Designing an antibody against a Thermoprotei aspartic protease

This site on a clan AA aspartic protease from Thermoprotei poses a mixed chemical problem. Greasy side chains on its strands and a helix lie among charges of both signs and a polar loop. A binder has to cover the nonpolar surface while supplying partners for the polar groups it buries. Every structure and outcome here is computed, so the verdicts reflect predicted interfaces rather than measured affinities.

The target sequence is: MLRLKIRLVRENRTVETLAIANSGFIGTEPEVMLPIHIAEELTLTHLSVVEYRRRALADGTIISLPTYTNALDVYAVTEDRVVGPIRTTAYVTTSRHVLLNDKLLGKLGIVCLDFGEGIWCFRDELGKKVRYTL

The starting antibody Fv is: VH: EVQLVESGGGLIQPGGSLRLSCAASGFTFSSYAMSWVRQAPGKGLEWVSVITITNDTYYADSVKGRFTISRDNSKNTLYLQMSSLRAEDTAVYYCARNYYYVFQYWGQGTMVTVSS VL: DIQMTQSPFTLSASVGDRVTITCRASQSIDYYANWYQQKPGKAPKLLIYALNKLASGVPSRFSGSESGTDFTLTISSLQPEDFATYYCQQPENYITTFGQGTKVEIK

The two are predicted to dock like this:
Amino acid sequence: MLRLKIRLVRENRTVETLAIANSGFIGTEPEVMLPIHIAEELTLTHLSVVEYRRRALADGTIISLPTYTNALDVYAVTEDRVVGPIRTTAYVTTSRHVLLNDKLLGKLGIVCLDFGEGIWCFRDELGKKVRYTL
Amino acid sequence: EVQLVESGGGLIQPGGSLRLSCAASGFTFSSYAMSWVRQAPGKGLEWVSVITITNDTYYADSVKGRFTISRDNSKNTLYLQMSSLRAEDTAVYYCARNYYYVFQYWGQGTMVTVSS
Amino acid sequence: DIQMTQSPFTLSASVGDRVTITCRASQSIDYYANWYQQKPGKAPKLLIYALNKLASGVPSRFSGSESGTDFTLTISSLQPEDFATYYCQQPENYITTFGQGTKVEIK
Repeated sequence: MLRLKIRLVRENRTVETLAIANSGFIGTEPEVMLPIHIAEELTLTHLSVVEYRRRALADGTIISLPTYTNALDVYAVTEDRVVGPIRTTAYVTTSRHVLLNDKLLGKLGIVCLDFGEGIWCFRDELGKKVRYTL
Repeated sequence: EVQLVESGGGLIQPGGSLRLSCAASGFTFSSYAMSWVRQAPGKGLEWVSVITITNDTYYADSVKGRFTISRDNSKNTLYLQMSSLRAEDTAVYYCARNYYYVFQYWGQGTMVTVSS
Repeated sequence: DIQMTQSPFTLSASVGDRVTITCRASQSIDYYANWYQQKPGKAPKLLIYALNKLASGVPSRFSGSESGTDFTLTISSLQPEDFATYYCQQPENYITTFGQGTKVEIK
């Protein structure tokens, strides 16, 4: 499991948290799945209109998720750099985990080298440096 | 103030059909997912069904194929169409407004009794 | 399917007691438990969501926690109005189930 420190920003609210790079979470745009308490900290819950999009659960069940289209900016945060912002669509789930999709990881320049060992780098570090899961 | 008022409960024979209504007020009804939760006399809570703002619906396995949840946003009303009723469907049926996946506001319930 | 087993089924306590109610998941889950209170003849009331967030108007003597596959509701000092039945809820997004309930009675 690859875990990364990220910064979520909406308006004047900032949340730094650990997120999971999930290769099974794919889409056509940068997307993030949020627990309810993170959505509350970002005041997404104050928006009057909630869109829904369909996603498959781990068991293959398709379920609609509350969706906030292009509602926040995401940064990757390490000891030596901050990469972003990437304007990102958010889903709210019952999961405790923040999940990053493939398009968001790509825009952040994150390359997973080994999911099992949690080894990764930024795209500009290929062949030069490795980083480890948090 | 948020209010949810269920109606349409009553006594029905096994195999019968019944439609429950939940009148909503004090909020923008069309902006919230809505649920039915039931409680058999002397028993615990059992989730029955939910309908989203885009009319996606989900059901507990115990009622799939027999119950249909629906909503009419122009009337601020949630419905539960029940068919092929069984004795084990006897319960108080609560209407609830979802806050994401939790049931934040509840009505006072309407009693459905399925008995010969 | 993940099952939530609530215990105890019934609990006798006095005003001022610390009360603990547990829901156990049948296996490790990525979801938080939520908690509801129900008094006789009344609709349920949301107490705690997202593990430890108090719903509006819920007193601070209520708290939620977890350890492994156990989710715990704690009442730090039981008050007369806390004699009720308590339910945990295990949501997997919109597909959800409740625990069997724990009735807290006057000792």

Antibody residues are marked HC or LC, for heavy or light chain, and unmarked residues belong to the target. Numbering runs sequentially along each chain. Each variant is built from and compared with the current lead, initially the starting design.

What happens on changing HC tyrosine 101 to methionine and LC tyrosine 32 to tryptophan? HC Tyr101 lies against Pro66, Val92, Thr93 and Thr94 and hydrogen bonds to the Val92 backbone, while LC Tyr32 rests on Arg96. The modelled interface deteriorates. The tryptophan adds contact with His37, but the methionine touches only Thr94. A flexible chain with no hydroxyl probably replaces the ring poorly.

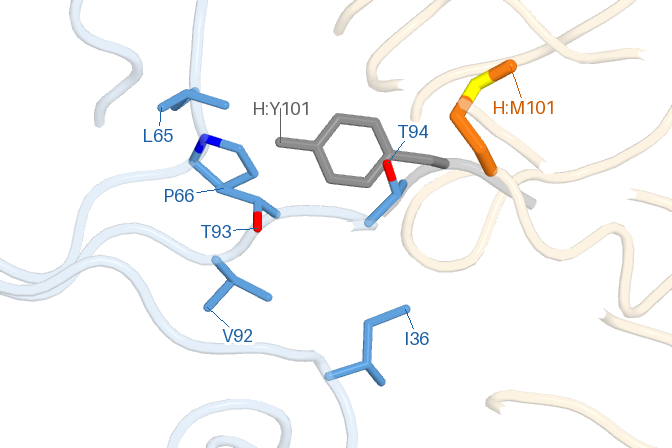
HC tyrosine 101 to methionine near Pro66, Val92 and Thr94, with the old side chain gray, the new one orange and target residues blue. In every panel, a dashed line is a polar contact in that particular model; the discussion ignores those that don't recur across predictions.

How about HC aspartate 56 to asparagine, HC tyrosine 100 to glutamine and LC tyrosine 94 to threonine? HC Asp56 pairs with Arg54 and bonds to Ser64. HC Tyr100 covers Ile36, Thr45, Pro66 and Val92 and bonds to Tyr68, while LC Tyr94 meets Tyr52 and Ile63. This is a far poorer predicted binder, with no reliable placement on the target. Losing a charge and two rings together may remove too much support.

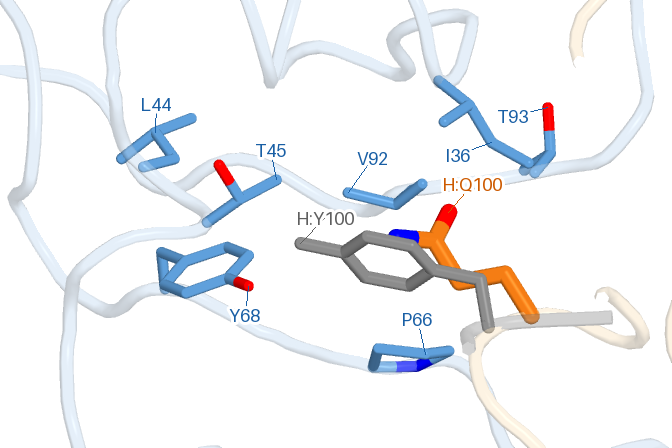
HC tyrosine 100 to glutamine, overlaid on the lead's pose, near Ile36, Pro66, Tyr68 and Val92.

What follows from HC threonine 54 to isoleucine, LC tyrosine 31 to asparagine and LC asparagine 93 to phenylalanine? HC Thr54 touches Tyr52, and LC Tyr31 lies along Thr94 and Ser95. LC Asn93 contacts Ile63 and hydrogen bonds with Thr94. The combination is predicted to diminish binding. HC Ile54 stays on Tyr52 and LC Asn31 bonds to the loop. LC Phe93 reaches Leu57, Ile63, Leu65 and Thr93 but gives up the Thr94 bonds, and HC Tyr101 loses Pro66 and Val92. Those losses may outweigh the new packing.

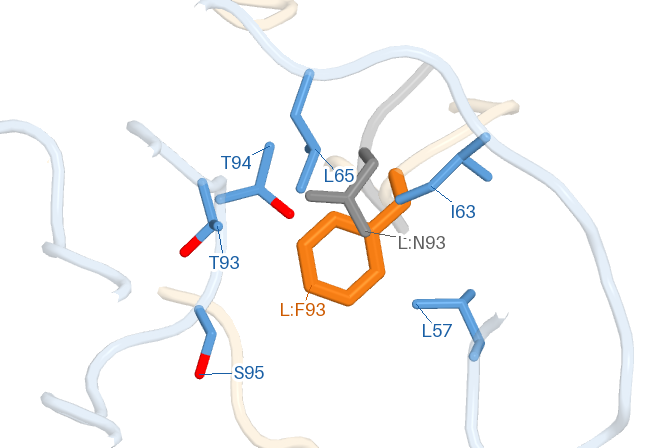
LC asparagine 93 to phenylalanine near Leu57, Ile63, Leu65 and Thr94.

Where do HC tyrosine 99 to phenylalanine and LC tyrosine 32 to leucine take the design? The first tyrosine hydrogen bonds to Glu40, and the second leans on Arg96. The modelled interface deteriorates sharply. The leucine keeps Arg96, whereas the phenylalanine leaves Glu40 for Ile36 and Thr45. The missing hydroxyl, a natural donor to a carboxylate, is the likelier cause.

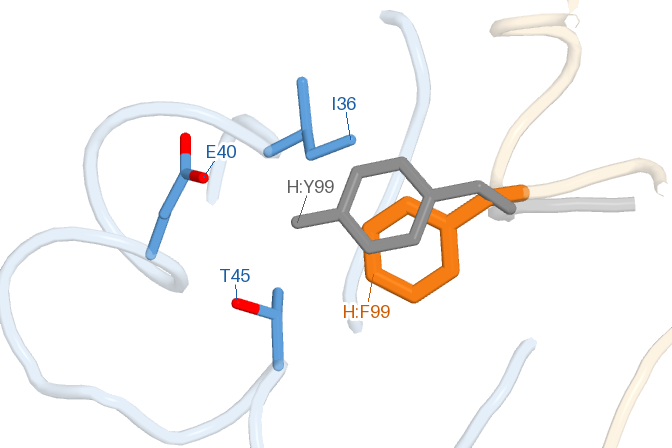
HC tyrosine 99 to phenylalanine near Ile36, Glu40 and Thr45.

And HC tyrosine 99 to glycine, with LC aspartate 30 to glutamate and LC tyrosine 31 to serine? These positions engage Glu40, Arg96 and His97, and Thr94 through Arg96, respectively. Predicted binding falls steeply. The glycine makes no lasting contact, the longer acid loses His97, and the serine loses Ser95. Backbone bonds to Arg96 survive, which suggests they cannot make up for the side-chain losses.

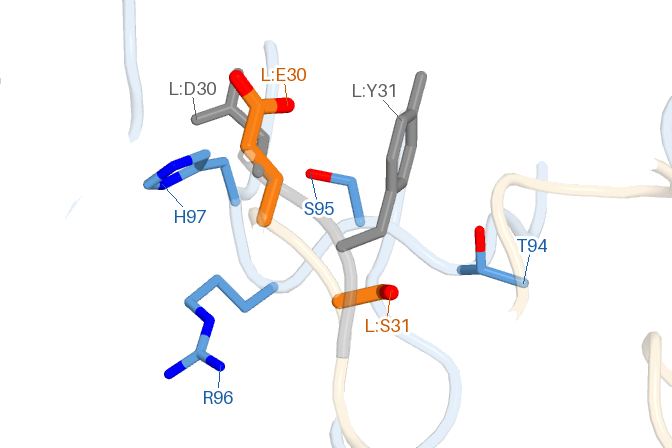
LC aspartate 30 to glutamate and LC tyrosine 31 to serine beside Thr94, Ser95, Arg96 and His97.

What comes of HC tyrosine 58 to tryptophan, LC proline 91 to asparagine and LC asparagine 93 to phenylalanine? HC Tyr58 touches Ile63 and bonds to Ser64, and both LC residues bond to Thr94. Predicted binding is about level, so the lead stays. The tryptophan drops the Ser64 bonds, while LC Asn91 preserves the proline's contacts. LC Phe93 again finds Leu57, Ile63 and Leu65, this time keeping a backbone bond to Thr94. Gains and losses plausibly cancel.

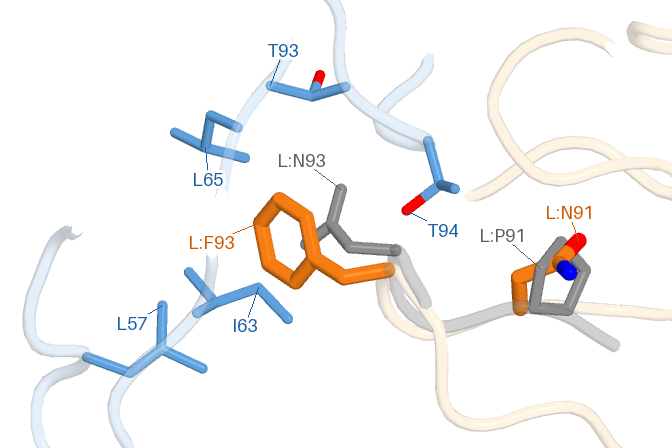
LC asparagine 93 to phenylalanine and LC proline 91 to asparagine near Leu57, Ile63, Leu65 and Thr94.

How does the design take HC tyrosine 101 to serine and LC tyrosine 32 to glutamate? The original rings cover the Pro66 and Val92 patch and Arg96, respectively. The result is a much poorer predicted binder. The glutamate bonds to His37 and the Thr94 backbone, but the serine only grazes Thr94. As with methionine, uncovering that patch looks costly.

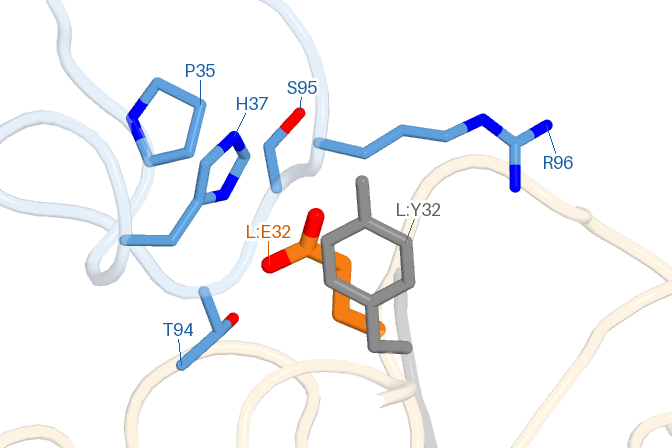
LC tyrosine 32 to glutamate near His37, Thr94 and Arg96.

What is the effect of HC isoleucine 53 to proline and LC glutamate 92 to tyrosine? The isoleucine sits against Val50 and Tyr52, and the glutamate only brushes Leu57, Ile63 and Thr94. The pair is predicted to boost binding and becomes the current lead. The proline keeps just Tyr52, while LC Tyr92 settles on Leu57 and hydrogen bonds to Asp59. LC Tyr94 trades Tyr52 for the Ser64 backbone. A ring with a donor should suit a leucine and a nearby acid better than another acid does, though the proline may contribute too.

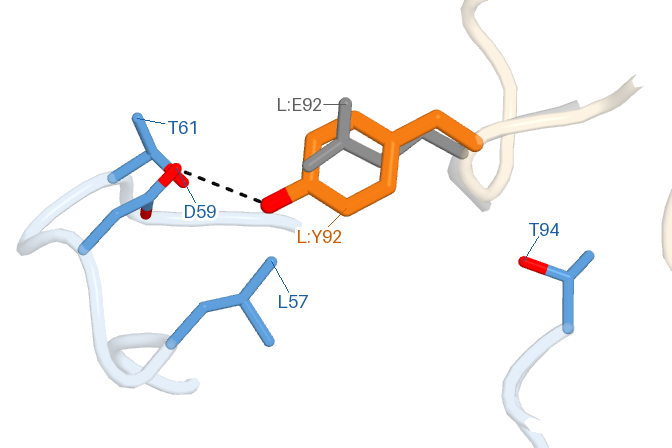
LC glutamate 92 to tyrosine near Leu57 and Asp59.

What about LC tyrosine 31 to aspartate, LC tyrosine 32 to leucine and LC lysine 53 to arginine? In this lead the tyrosines lie along Thr94 through Arg96, the second also touching His37, which the lysine scarcely reaches. The modelled interface improves, and all three mutations join the current lead. LC Asp31 bonds to Thr94 and the Ser95 backbone. LC Leu32 keeps Arg96 and forms a backbone bond with Thr94, while LC Arg53 lies against His37 and makes a salt bridge with Glu40. Smaller residues may fit the loop more closely as the arginine adds charge pairing, but their shares cannot be separated.

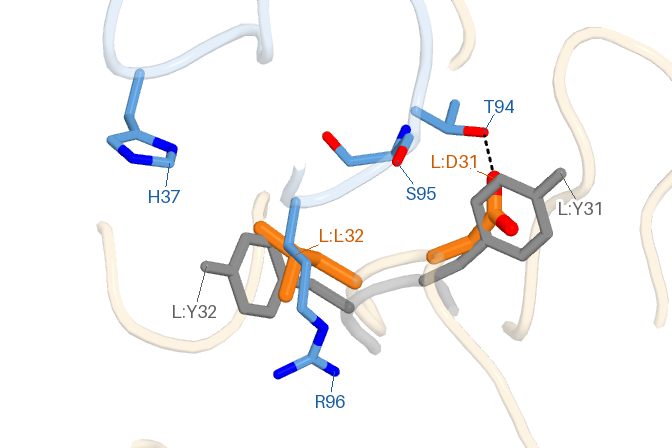
LC tyrosine 31 to aspartate and LC tyrosine 32 to leucine near His37, Thr94, Ser95 and Arg96.

How do HC aspartate 56 to glutamate, LC leucine 51 to aspartate and LC asparagine 93 to glycine fare? HC Asp56 holds Arg54 and Ser64, LC Leu51 has no regular partner, and LC Asn93 engages Ile63 and Thr94. They are predicted to diminish binding greatly. The glutamate keeps both partners and LC Asp51 gains a salt bridge to Arg96, but the glycine loses its hold on the target. That loss, perhaps with a floppier loop, seems to outweigh the added charge pair.

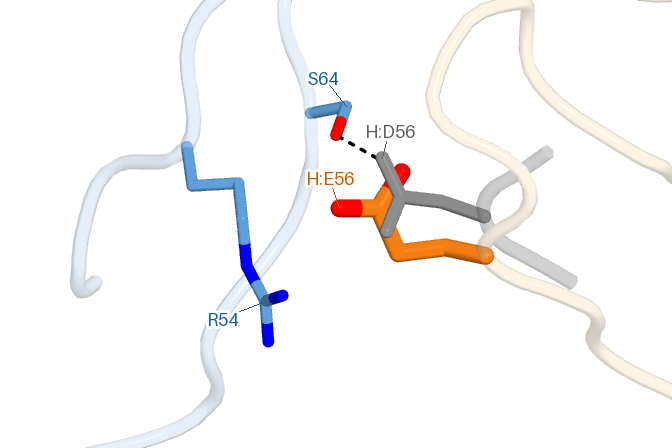
HC aspartate 56 to glutamate beside Arg54 and Ser64.

What results from HC alanine 33 to proline, HC threonine 54 to isoleucine and HC asparagine 55 to glycine? The alanine skims Tyr52, the threonine now bonds to Ser64, and the asparagine has no stable contact. The modelled interface holds roughly even, and the lead is retained. Both proline and isoleucine meet Tyr52, the latter also touching Arg54 and Ser64, while the glycine stays unengaged. Added packing may simply offset the lost hydrogen bond.

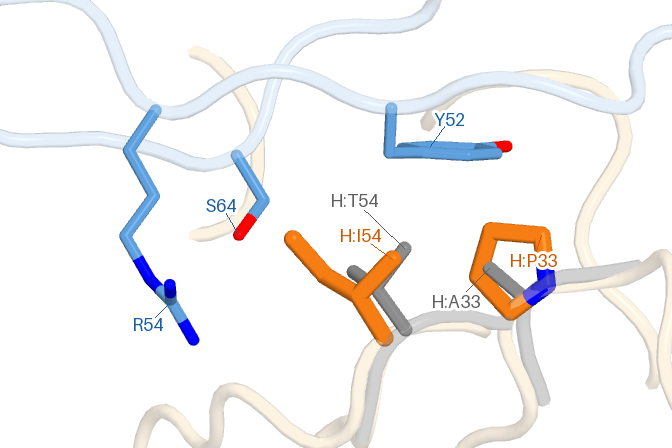
HC threonine 54 to isoleucine and HC alanine 33 to proline near Tyr52, Arg54 and Ser64.

And if HC threonine 54 to isoleucine comes with LC proline 91 to serine? The threonine bonds to Ser64, and the proline presses on Thr94. This variant is a far poorer predicted binder. The isoleucine meets Tyr52 and Arg54, but the serine disengages, and LC Asp31 and LC Asn93 lose bonds to the target loop. Since the isoleucine was just tolerated, suspicion falls on the serine. Asparagine at that position had kept the Thr94 contact, so the contact may matter more than proline itself.

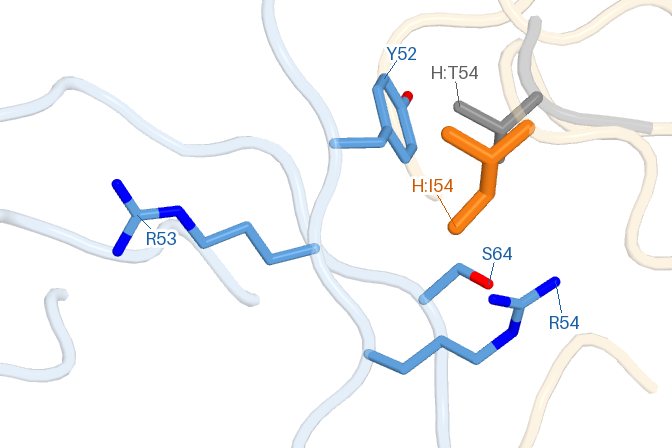
HC threonine 54 to isoleucine near Tyr52, Arg54 and Ser64.

What do HC threonine 52 to glutamate and LC leucine 32 to glutamine bring? The threonine touches Tyr52, and the leucine meets Arg96 and bonds to the Thr94 backbone. The modelled interface deteriorates badly. The glutamate adds a bond to Ser64, but the glutamine loses the Thr94 bond and LC Asn93 leaves Ile63. These modest shifts do not fully explain so large a drop.

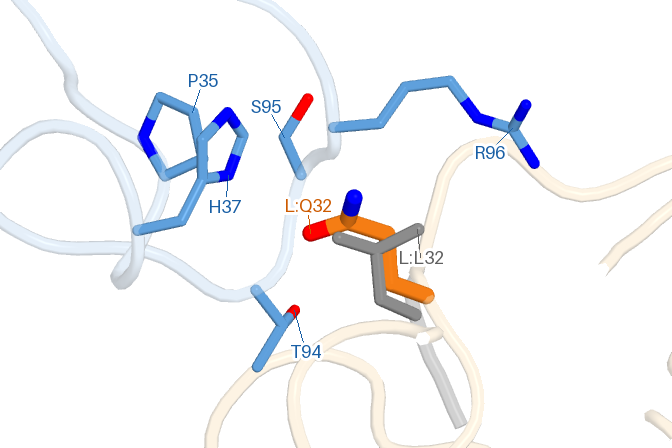
LC leucine 32 to glutamine near His37, Thr94 and Arg96.

What happens with HC aspartate 56 to glutamate, LC proline 91 to serine and LC asparagine 93 to glycine together? The aspartate pairs with Arg54, and the LC residues both hold Thr94. Predicted binding drops steeply, and no dependable pose emerges. Each LC mutation has previously broken contact with Thr94, so together they may release that loop.

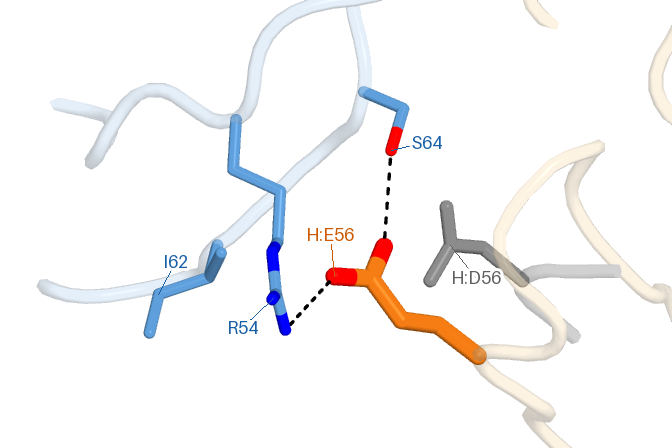
HC aspartate 56 to glutamate near Arg54, Ile62 and Ser64.

How about HC alanine 33 to leucine, HC tyrosine 58 to tryptophan and LC leucine 32 to lysine? The alanine is near Tyr52, the tyrosine meets Ile63 and Ser64, and the leucine lies by Thr94 and Arg96. This is a much poorer predicted binder, whose position on the target is uncertain. Lysine could repel Arg96 and the larger HC residues could crowd the interface, but no contacts are available to confirm either idea.

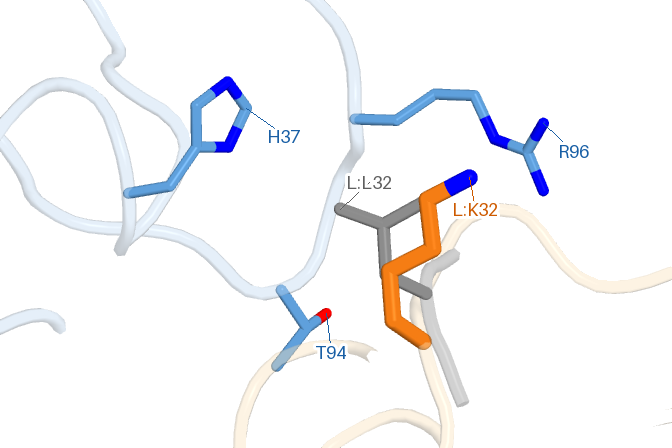
LC leucine 32 to lysine near His37, Thr94 and Arg96.

Where do HC aspartate 56 to glutamate, HC tyrosine 58 to tryptophan and LC aspartate 31 to asparagine lead? The HC residues both bond to Ser64, with the acid also pairing with Arg54, and LC Asp31 bonds to Thr94 and Ser95. The set is predicted to diminish binding. The glutamate retains its partners, while the tryptophan exchanges Ser64 for Ile62. The asparagine swaps its Ser95 bond for a backbone bond to Arg96, and LC Leu32 loses Thr94. Several small disruptions probably add up.

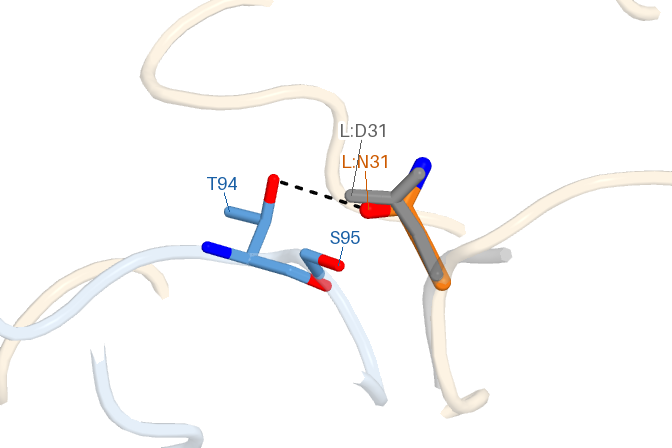
LC aspartate 31 to asparagine beside Thr94 and Ser95.

What is the effect of HC tyrosine 101 to phenylalanine, LC leucine 32 to aspartate and LC tyrosine 49 to phenylalanine? HC Tyr101 bonds to the Val92 backbone and LC Leu32 touches Arg96. LC Tyr49 lies on Ile36 and bonds to Glu40. The modelled interface deteriorates severely, leaving no trustworthy pose. Both rings survive, so the missing hydroxyls may matter, although the new acid could also be responsible.

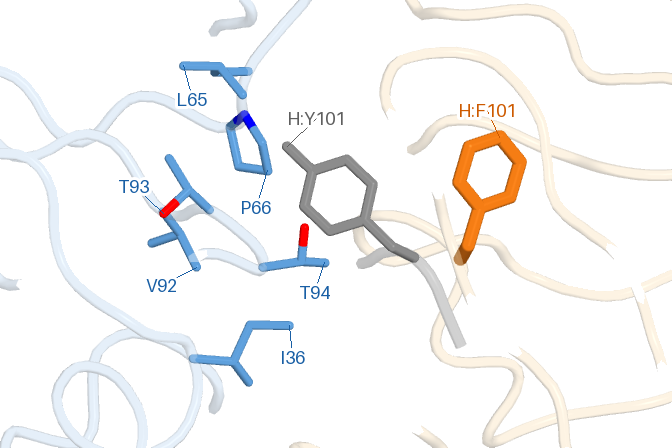
HC tyrosine 101 to phenylalanine near Pro66, Val92, Thr93 and Thr94.

The best design overall carries HC Pro53 with LC Asp31, Leu32, Arg53 and Tyr92. It is a far better predicted binder than the start, with a confidently modelled interface. In that model LC Tyr92 still covers Leu57, though its bond to Asp59 is absent.

Its sequence is: VH: EVQLVESGGGLIQPGGSLRLSCAASGFTFSSYAMSWVRQAPGKGLEWVSVITPTNDTYYADSVKGRFTISRDNSKNTLYLQMSSLRAEDTAVYYCARNYYYVFQYWGQGTMVTVSS VL: DIQMTQSPFTLSASVGDRVTITCRASQSIDDLANWYQQKPGKAPKLLIYALNRLASGVPSRFSGSESGTDFTLTISSLQPEDFATYYCQQPYNYITTFGQGTKVEIK

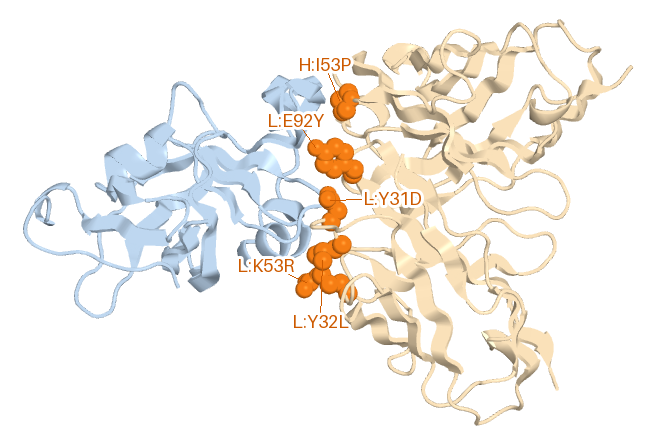
The final complex, with the target pale blue, the binder pale orange and side chains that differ from the start as orange spheres.

The predictions favor tyrosines at HC 100 and 101 over the patch formed by Ile36, Pro66 and Val92, with hydrogen bonds to Tyr68 and the Val92 backbone. They favor donors around Glu40, supplied by HC Tyr99, LC Tyr49 and LC Arg53. On the strands, the best model places HC Asp56 against Arg54 and Ser64, HC Tyr58 on Ile63 and LC Tyr92 on Leu57. The loop from Thr94 to His97 appears to want compact partners that allow backbone bonding: aspartates at LC 30 and 31, leucine at LC 32, proline at LC 91 and asparagine at LC 93, with LC Glu66 pairing with Arg96.

Because mutations always came in groups, the warnings are inferences too. The predictions disfavor replacing the tyrosines at HC 99 to 101, putting charged or small polar residues at LC 32, and cutting LC 91 or 93 down until it loses Thr94. Extra packing or another salt bridge seems to help little when it costs those contacts.